The target is a 5'-deoxynucleotidase from the TACK group.

Target sequence: MRLVDAIQALKNISRTGWMQHGLRIAESVAEHSFESALLALELASAAGMNAERAAALALVHDVPEAIMGDMPKWSSERVRRIDEEAMGEIKSDKIGELFREFEEGRSNEAKIARLCDLLATNIQARRYMKQGYDMTEIEEKTRREIAEMLEDDVFRPIRGRVLELMQV

Starting minibinder sequence: QLARELLELYKEAYTYTIDRYRYNVRRRRRRSGGSSSSSSDPNFITEEELKRYLKRRFRQEYRRFFENPEELEEFFRRQ

Co-folded model of the target and the binder:
Amino acid sequence: MRLVDAIQALKNISRTGWMQHGLRIAESVAEHSFESALLALELASAAGMNAERAAALALVHDVPEAIMGDMPKWSSERVRRIDEEAMGEIKSDKIGELFREFEEGRSNEAKIARLCDLLATNIQARRYMKQGYDMTEIEEKTRREIAEMLEDDVFRPIRGRVLELMQV
Amino acid sequence: QLARELLELYKEAYTYTIDRYRYNVRRRRRRSGGSSSSSSDPNFITEEELKRYLKRRFRQEYRRFFENPEELEEFFRRQ
């Protein structure tokens, strides 16, 4: 698949989590990735890390969804294996490299990118709740996951900022 | 092969998503006291609209790898 065709697909794929709660016009994978990347840029800068690398990792983390679509999280190992194969179908060496770093999750930049993936989902759930949609399950699940991640000392410089972003 | 894994993944994702939709819509109606707030919201998706969307998306995504979606179409016919 050409990169430009993958980008178009990401712009047109709605996140199924929101649609499961009744939204017809729901956040796309591309819009989610955009917010994740900007959060990673800001928070990695505040943590004294490579902000541009963190933003790039967050930007590309769902690129395999251009191939397989947005999938519910019920079988993480099977989905992860398919994501790796799907990434191989997209013509971009640089995005492939960044995706592998994100999936490995070892660098501080990859850890912040993954935190911002969850944080972007939590913030969007709260926006939908202000519009009258019941996103309580998604908001509470991501809030719990973020709280667990924040126990890692790598996040010490940004813990207060992350908690503030999750407030009403 | 990727083909078989994707086919089974799409069948499971379809079923799971519809079941979650039905659960969430029933819960929303109980919380609102039985009023039909979904009928007044132009951005609320119906079950039939969600089914059409998922079938369209999975057909498009599956065809990127495979020419003949007969197994997938047979599954959708039973839904």

All structures and effects on binding described here are computed predictions, and none has been tested by experiment.

The first variant carries L9->A in helix 1 of the binder, where the leucine rests against target M71 and W74. Computed binding is essentially unchanged, and the starting sequence remains the working design. Alanine keeps the W74 contact but loses M71, which suggests that the full leucine side chain is dispensable.

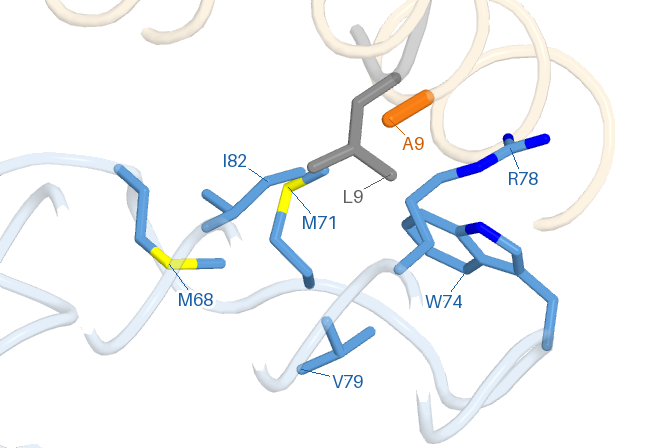
Binder L9->A near target M71, W74 and I82, with the old side chain in gray, the new one in orange and target residues in blue. Throughout, dashed lines are the polar contacts of just the one model drawn; a bond that most other predictions lack is treated as absent in the text.

The mutation L2->F alters a residue near the start of helix 1 that lies against target E85. It is expected to enhance affinity and enters the working design. Phenylalanine covers target A86 as well as E85, while binder L6 meets target M68 and binder Y10 hydrogen-bonds to the backbone of target I67. The larger ring probably helps seat this end of the helix.

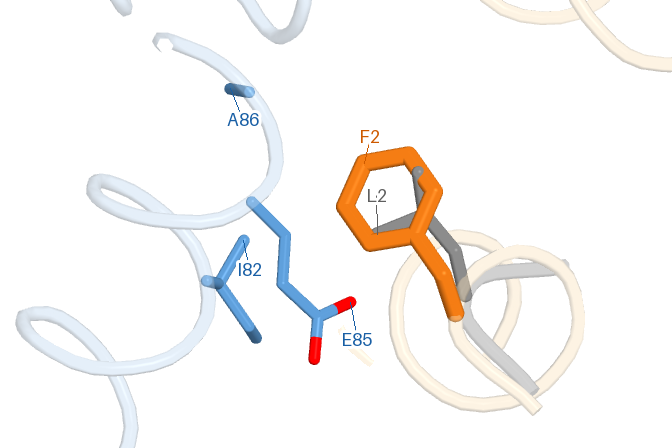
Binder L2->F beside target I82, E85 and A86.

One variant combines Y16->L, N43->D and E49->Q. Binder Y16 contacts target P72 and W74, loop residue N43 hydrogen-bonds to the backbone of target R24 and I25, and E49 in helix 2 forms a salt bridge with R24. The variant ranks lower and is set aside. L16 retains the tyrosine's partners, but D43 loses I25, Q49 only grazes R24, and binder D41 loses its hydrogen bond to target Y133. The weakened polar network is a plausible cause, although no single mutation is isolated.

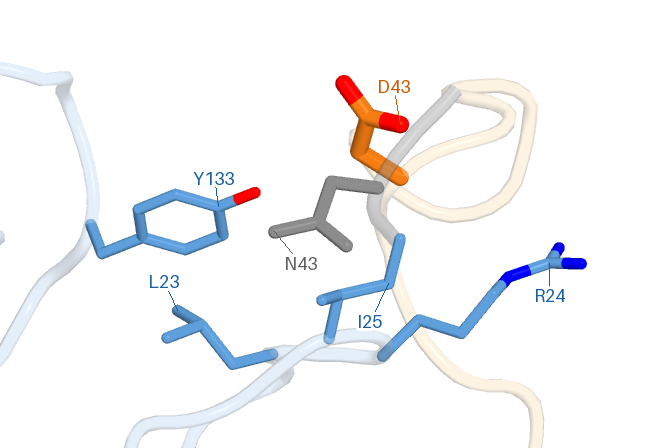
Binder N43->D with target R24, I25 and Y133.

In helix 1, E5->M replaces a glutamate that pairs with target R81 but also sits near the like charge of target E85. The score hardly moves, so E5 stays. Methionine leans on target I82, and this nonpolar contact, along with relief of the repulsion, may offset the lost salt bridge.

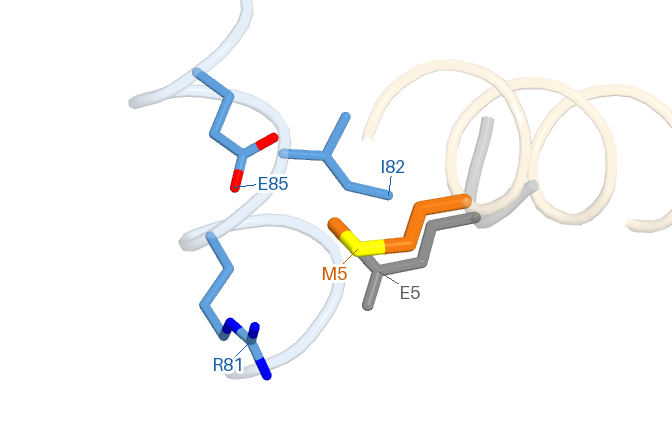
Binder E5->M among target R81, I82 and E85.

The mutations L9->Y, R27->V and L54->D are made together. In the working design, L9 touches target M71, W74 and I82, whereas R27 and L54 only brush target E137 and T16, respectively. Computed binding goes down sharply, and none is kept. Y9 reaches target R78, V79 and the P72 backbone but leaves W74, binder Y10 loses target I67 and M68, and neither V27 nor D54 holds a stable contact. The bulky tyrosine may displace helix 1, or a charge at position 54 may unsettle helix 2.

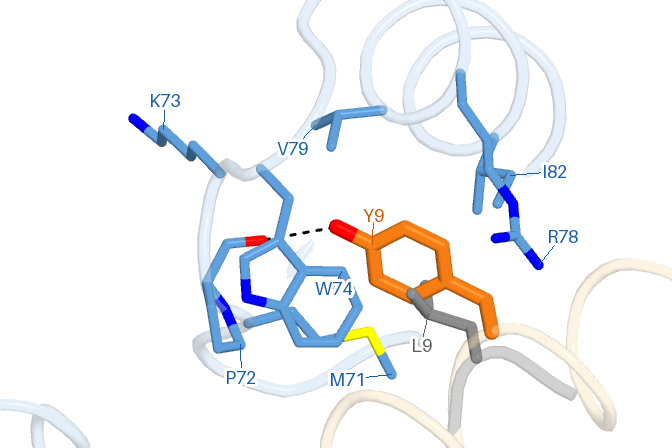
Binder L9->Y surrounded by target M71, P72, W74, R78, V79 and I82.

Taken alone, Y16->L removes the aromatic ring lying against target P72 and W74. This variant ranks level with the working design and is not adopted. Leucine touches the same residues, so an aliphatic side chain seems sufficient, and the earlier decline more likely arose from N43->D, E49->Q or both.

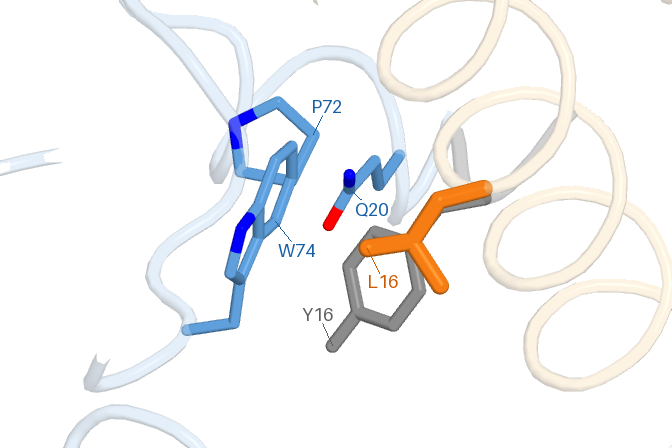
Binder Y16->L next to target Q20, P72 and W74.

With E5->T, a short, neutral residue replaces the salt-bridge partner of target R81. No appreciable change in affinity is predicted, and glutamate is retained. Threonine and binder F2 both contact target I82, while binder Y10 loses target I67 and M68. As with methionine, gains and losses appear to balance.

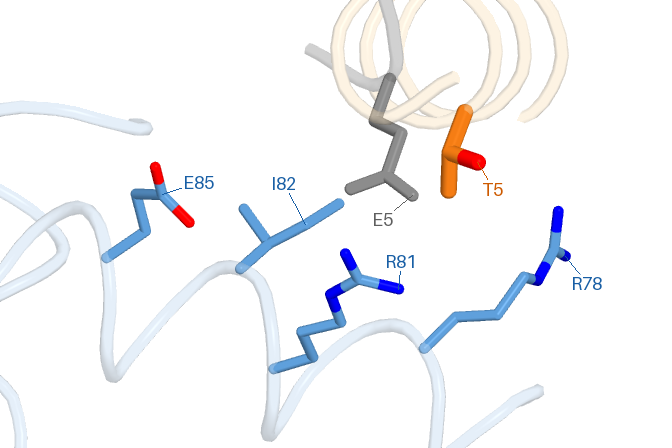
Binder E5->T near target R78, R81, I82 and E85.

Another variant joins R20->G, I45->W and E61->P. Binder R20 lies against target Q20 and forms a salt bridge with target E137, loop residue I45 runs along target G22, L23 and R24, and E61 makes only glancing contacts around target I13 and I67. The combination is far inferior by the score and is discarded. W45 adds target M19 and a hydrogen bond to the L23 backbone, but G20 loses the salt bridge and P61 scarcely reaches I67. Glycine and proline both tend to destabilize helices, which may explain the result, though a cost from tryptophan cannot be excluded.

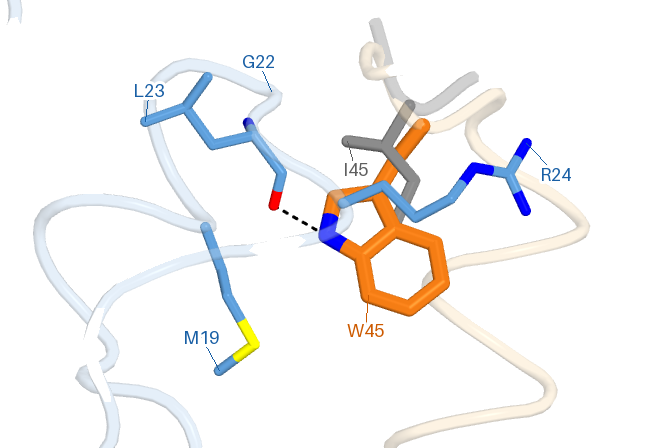
Binder I45->W alongside target M19, G22, L23 and R24.

The mutation L9->M puts a more flexible side chain where leucine meets target M71, W74 and I82. Computed binding holds steady, and the working design keeps L9. Methionine retains W74 and I82 but not M71, consistent with a site that accepts nonpolar residues of small to moderate size.

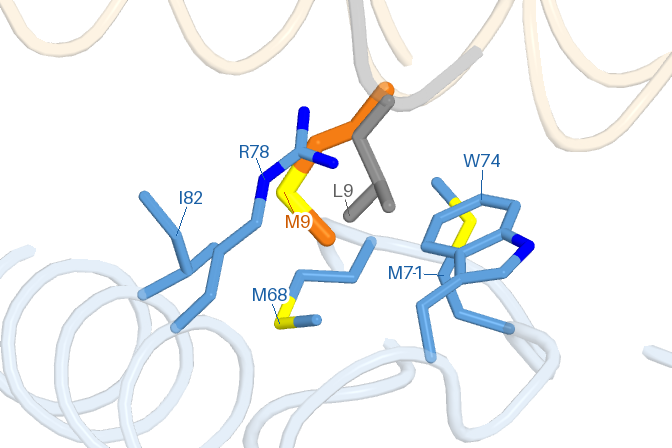
Binder L9->M with target M71, W74, R78 and I82.

A charge reversal, R20->E, changes the residue that touches target Q20 and pairs with target E137. It is expected neither to help nor to hurt, and is not carried forward. E20 still contacts Q20, and binder R27 now forms a salt bridge with E137, although binder E5 loses its own with target R81. The neighboring arginine apparently compensates for the reversal.

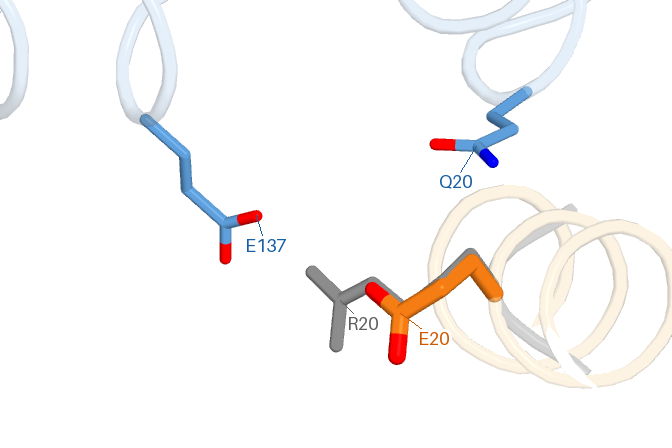
Binder R20->E near target Q20 and E137.

In the loop after helix 2, R64->K exchanges an arginine that contacts target M1 and hydrogen-bonds to the backbone of target A66. The variant ranks higher and becomes the working design. Lysine only skims M1, so its own contacts do not explain the gain. A small shift in pose may contribute, since binder E5 now meets target I82, binder Y62 meets target I13, and binder R57 hydrogen-bonds to the backbone of target N12.

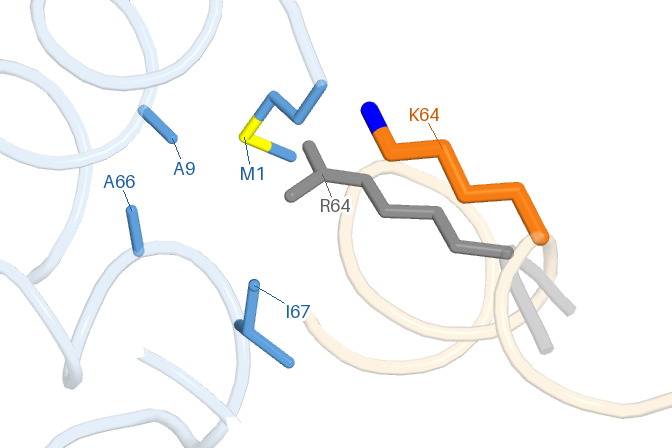
Binder R64->K beside target M1, A9, A66 and I67.

The mutation L54->V shortens a helix 2 residue that has only marginal contact with target T16. It is expected to reduce affinity, so leucine stays. Valine makes no persistent target contact, and binder E5 and R57 lose their links to target I82 and N12, although binder K64 gains target M1 and A66. The effect may be indirect, as β-branched valine suits a helix less well than leucine.

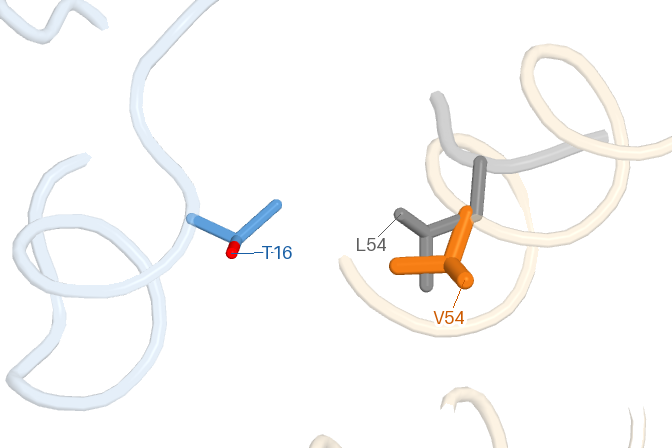
Binder L54->V and target T16.

With N43->F, an aromatic ring replaces the loop asparagine that bonds to the backbone of target R24 and I25. Computed binding goes down steeply, and the mutation is rejected. F43 keeps the backbone bond to R24 but loses I25, and binder D41 parts from target Y133. Like aspartate, phenylalanine seems to give up the asparagine's interactions without supplying any of its own.

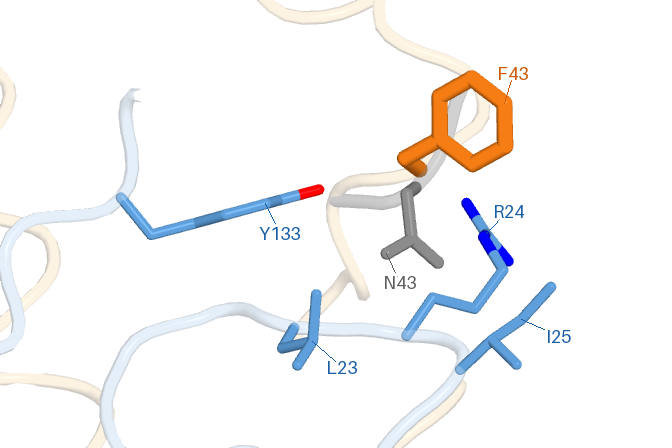
Binder N43->F near target L23, R24, I25 and Y133.

In the middle of helix 1, T17->N alters a threonine that rests on target Q20. The ranking is about the same, and the working design is unchanged. Asparagine hydrogen-bonds to target T16 and Q20, while binder A13 loses target P72. The new bonds may do little more than repay the cost of removing water from the amide.

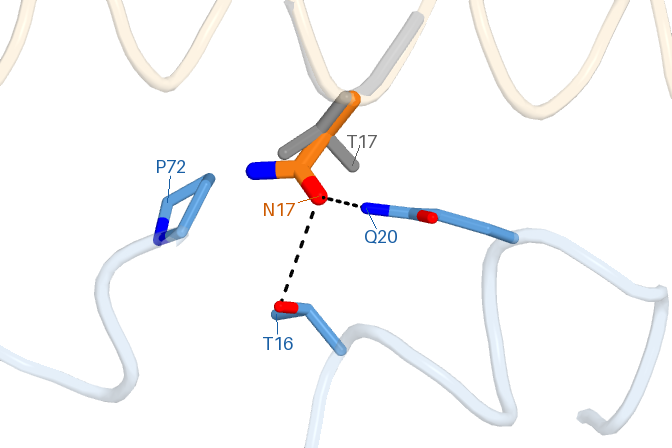
Binder T17->N with target T16, Q20 and P72.

The same T17->N is then combined with N43->K and R57->M. Beforehand, binder T17 touches target Q20, N43 bonds to the backbone of target R24 and I25, and R57 to that of target N12. This variant is superior by the score, and all three mutations enter the working design. N17 again bonds to target T16 and Q20, and M57 lies against target I13. K43 changes partners, hydrogen-bonding to the backbone of target Q131 and G132 and contacting target Y133, which binder F44 also reaches. Because T17->N was neutral alone, the new loop anchorage or the methionine contact probably contributes, but their effects cannot be separated.

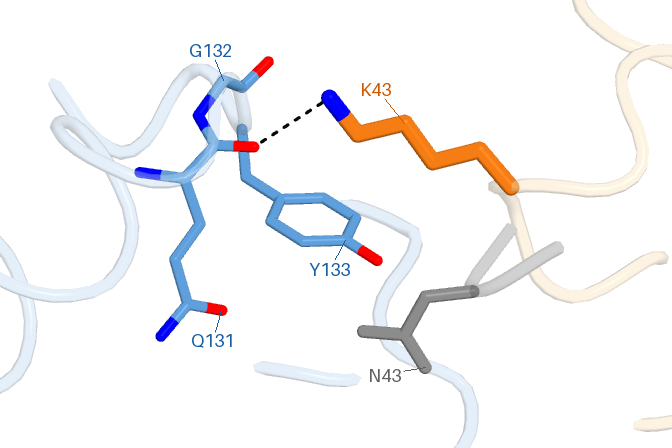
Binder N43->K beside target Q131, G132 and Y133, with the old binder laid onto the new pose.

This design, carrying L2->F, T17->N, N43->K, R57->M and R64->K, is the best overall. It ranks far above the starting sequence, and its interface is predicted with confidence.

Final sequence: QFARELLELYKEAYTYNIDRYRYNVRRRRRRSGGSSSSSSDPKFITEEELKRYLKRMFRQEYRKFFENPEELEEFFRRQ

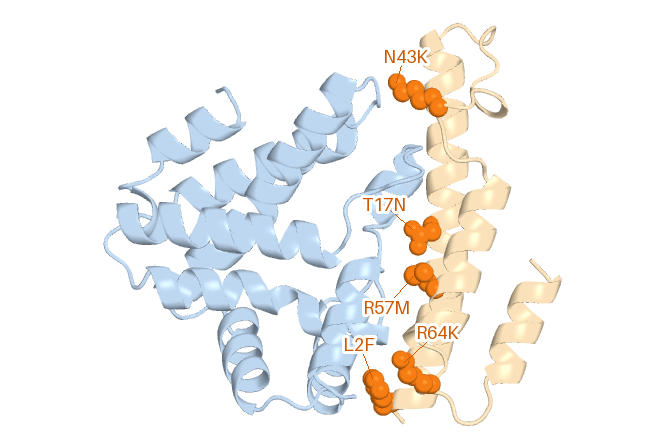
The final complex, with the target in pale blue, the binder in pale orange and side chains that differ from the start as orange spheres.

The predictions favor a binder whose helix 1 covers target M68, M71, P72, W74 and I82 with largely nonpolar side chains at positions 2, 6, 9, 10, 13 and 16. Phenylalanine is preferred to leucine at position 2, while position 9 accepts alanine, leucine or methionine, and position 16 tyrosine or leucine. Farther along, polar residues at 17 and 24 meet target Q20. The salt bridges from binder positions 5 and 20 each appear replaceable.

In the favored pose, binder residues 42 to 45 hold target G22 to R24 and the loop around target Y133, largely through hydrogen bonds involving the backbone, and binder E49 pairs with R24. Position 43 seems to need a side chain that donates hydrogen bonds to the target backbone, as asparagine and lysine can. Nonpolar or aromatic residues at binder positions 50, 53, 57, 62 and 65 cover target M19, I13 and I67, with leucine favored at 54 and lysine over arginine at 64. The predictions argue against phenylalanine at 43 and valine at 54. Less certainly, because they appeared only in combinations, they disfavor aspartate at 43 or 54, glutamine at 49, tyrosine at 9, and glycine or proline within the helices.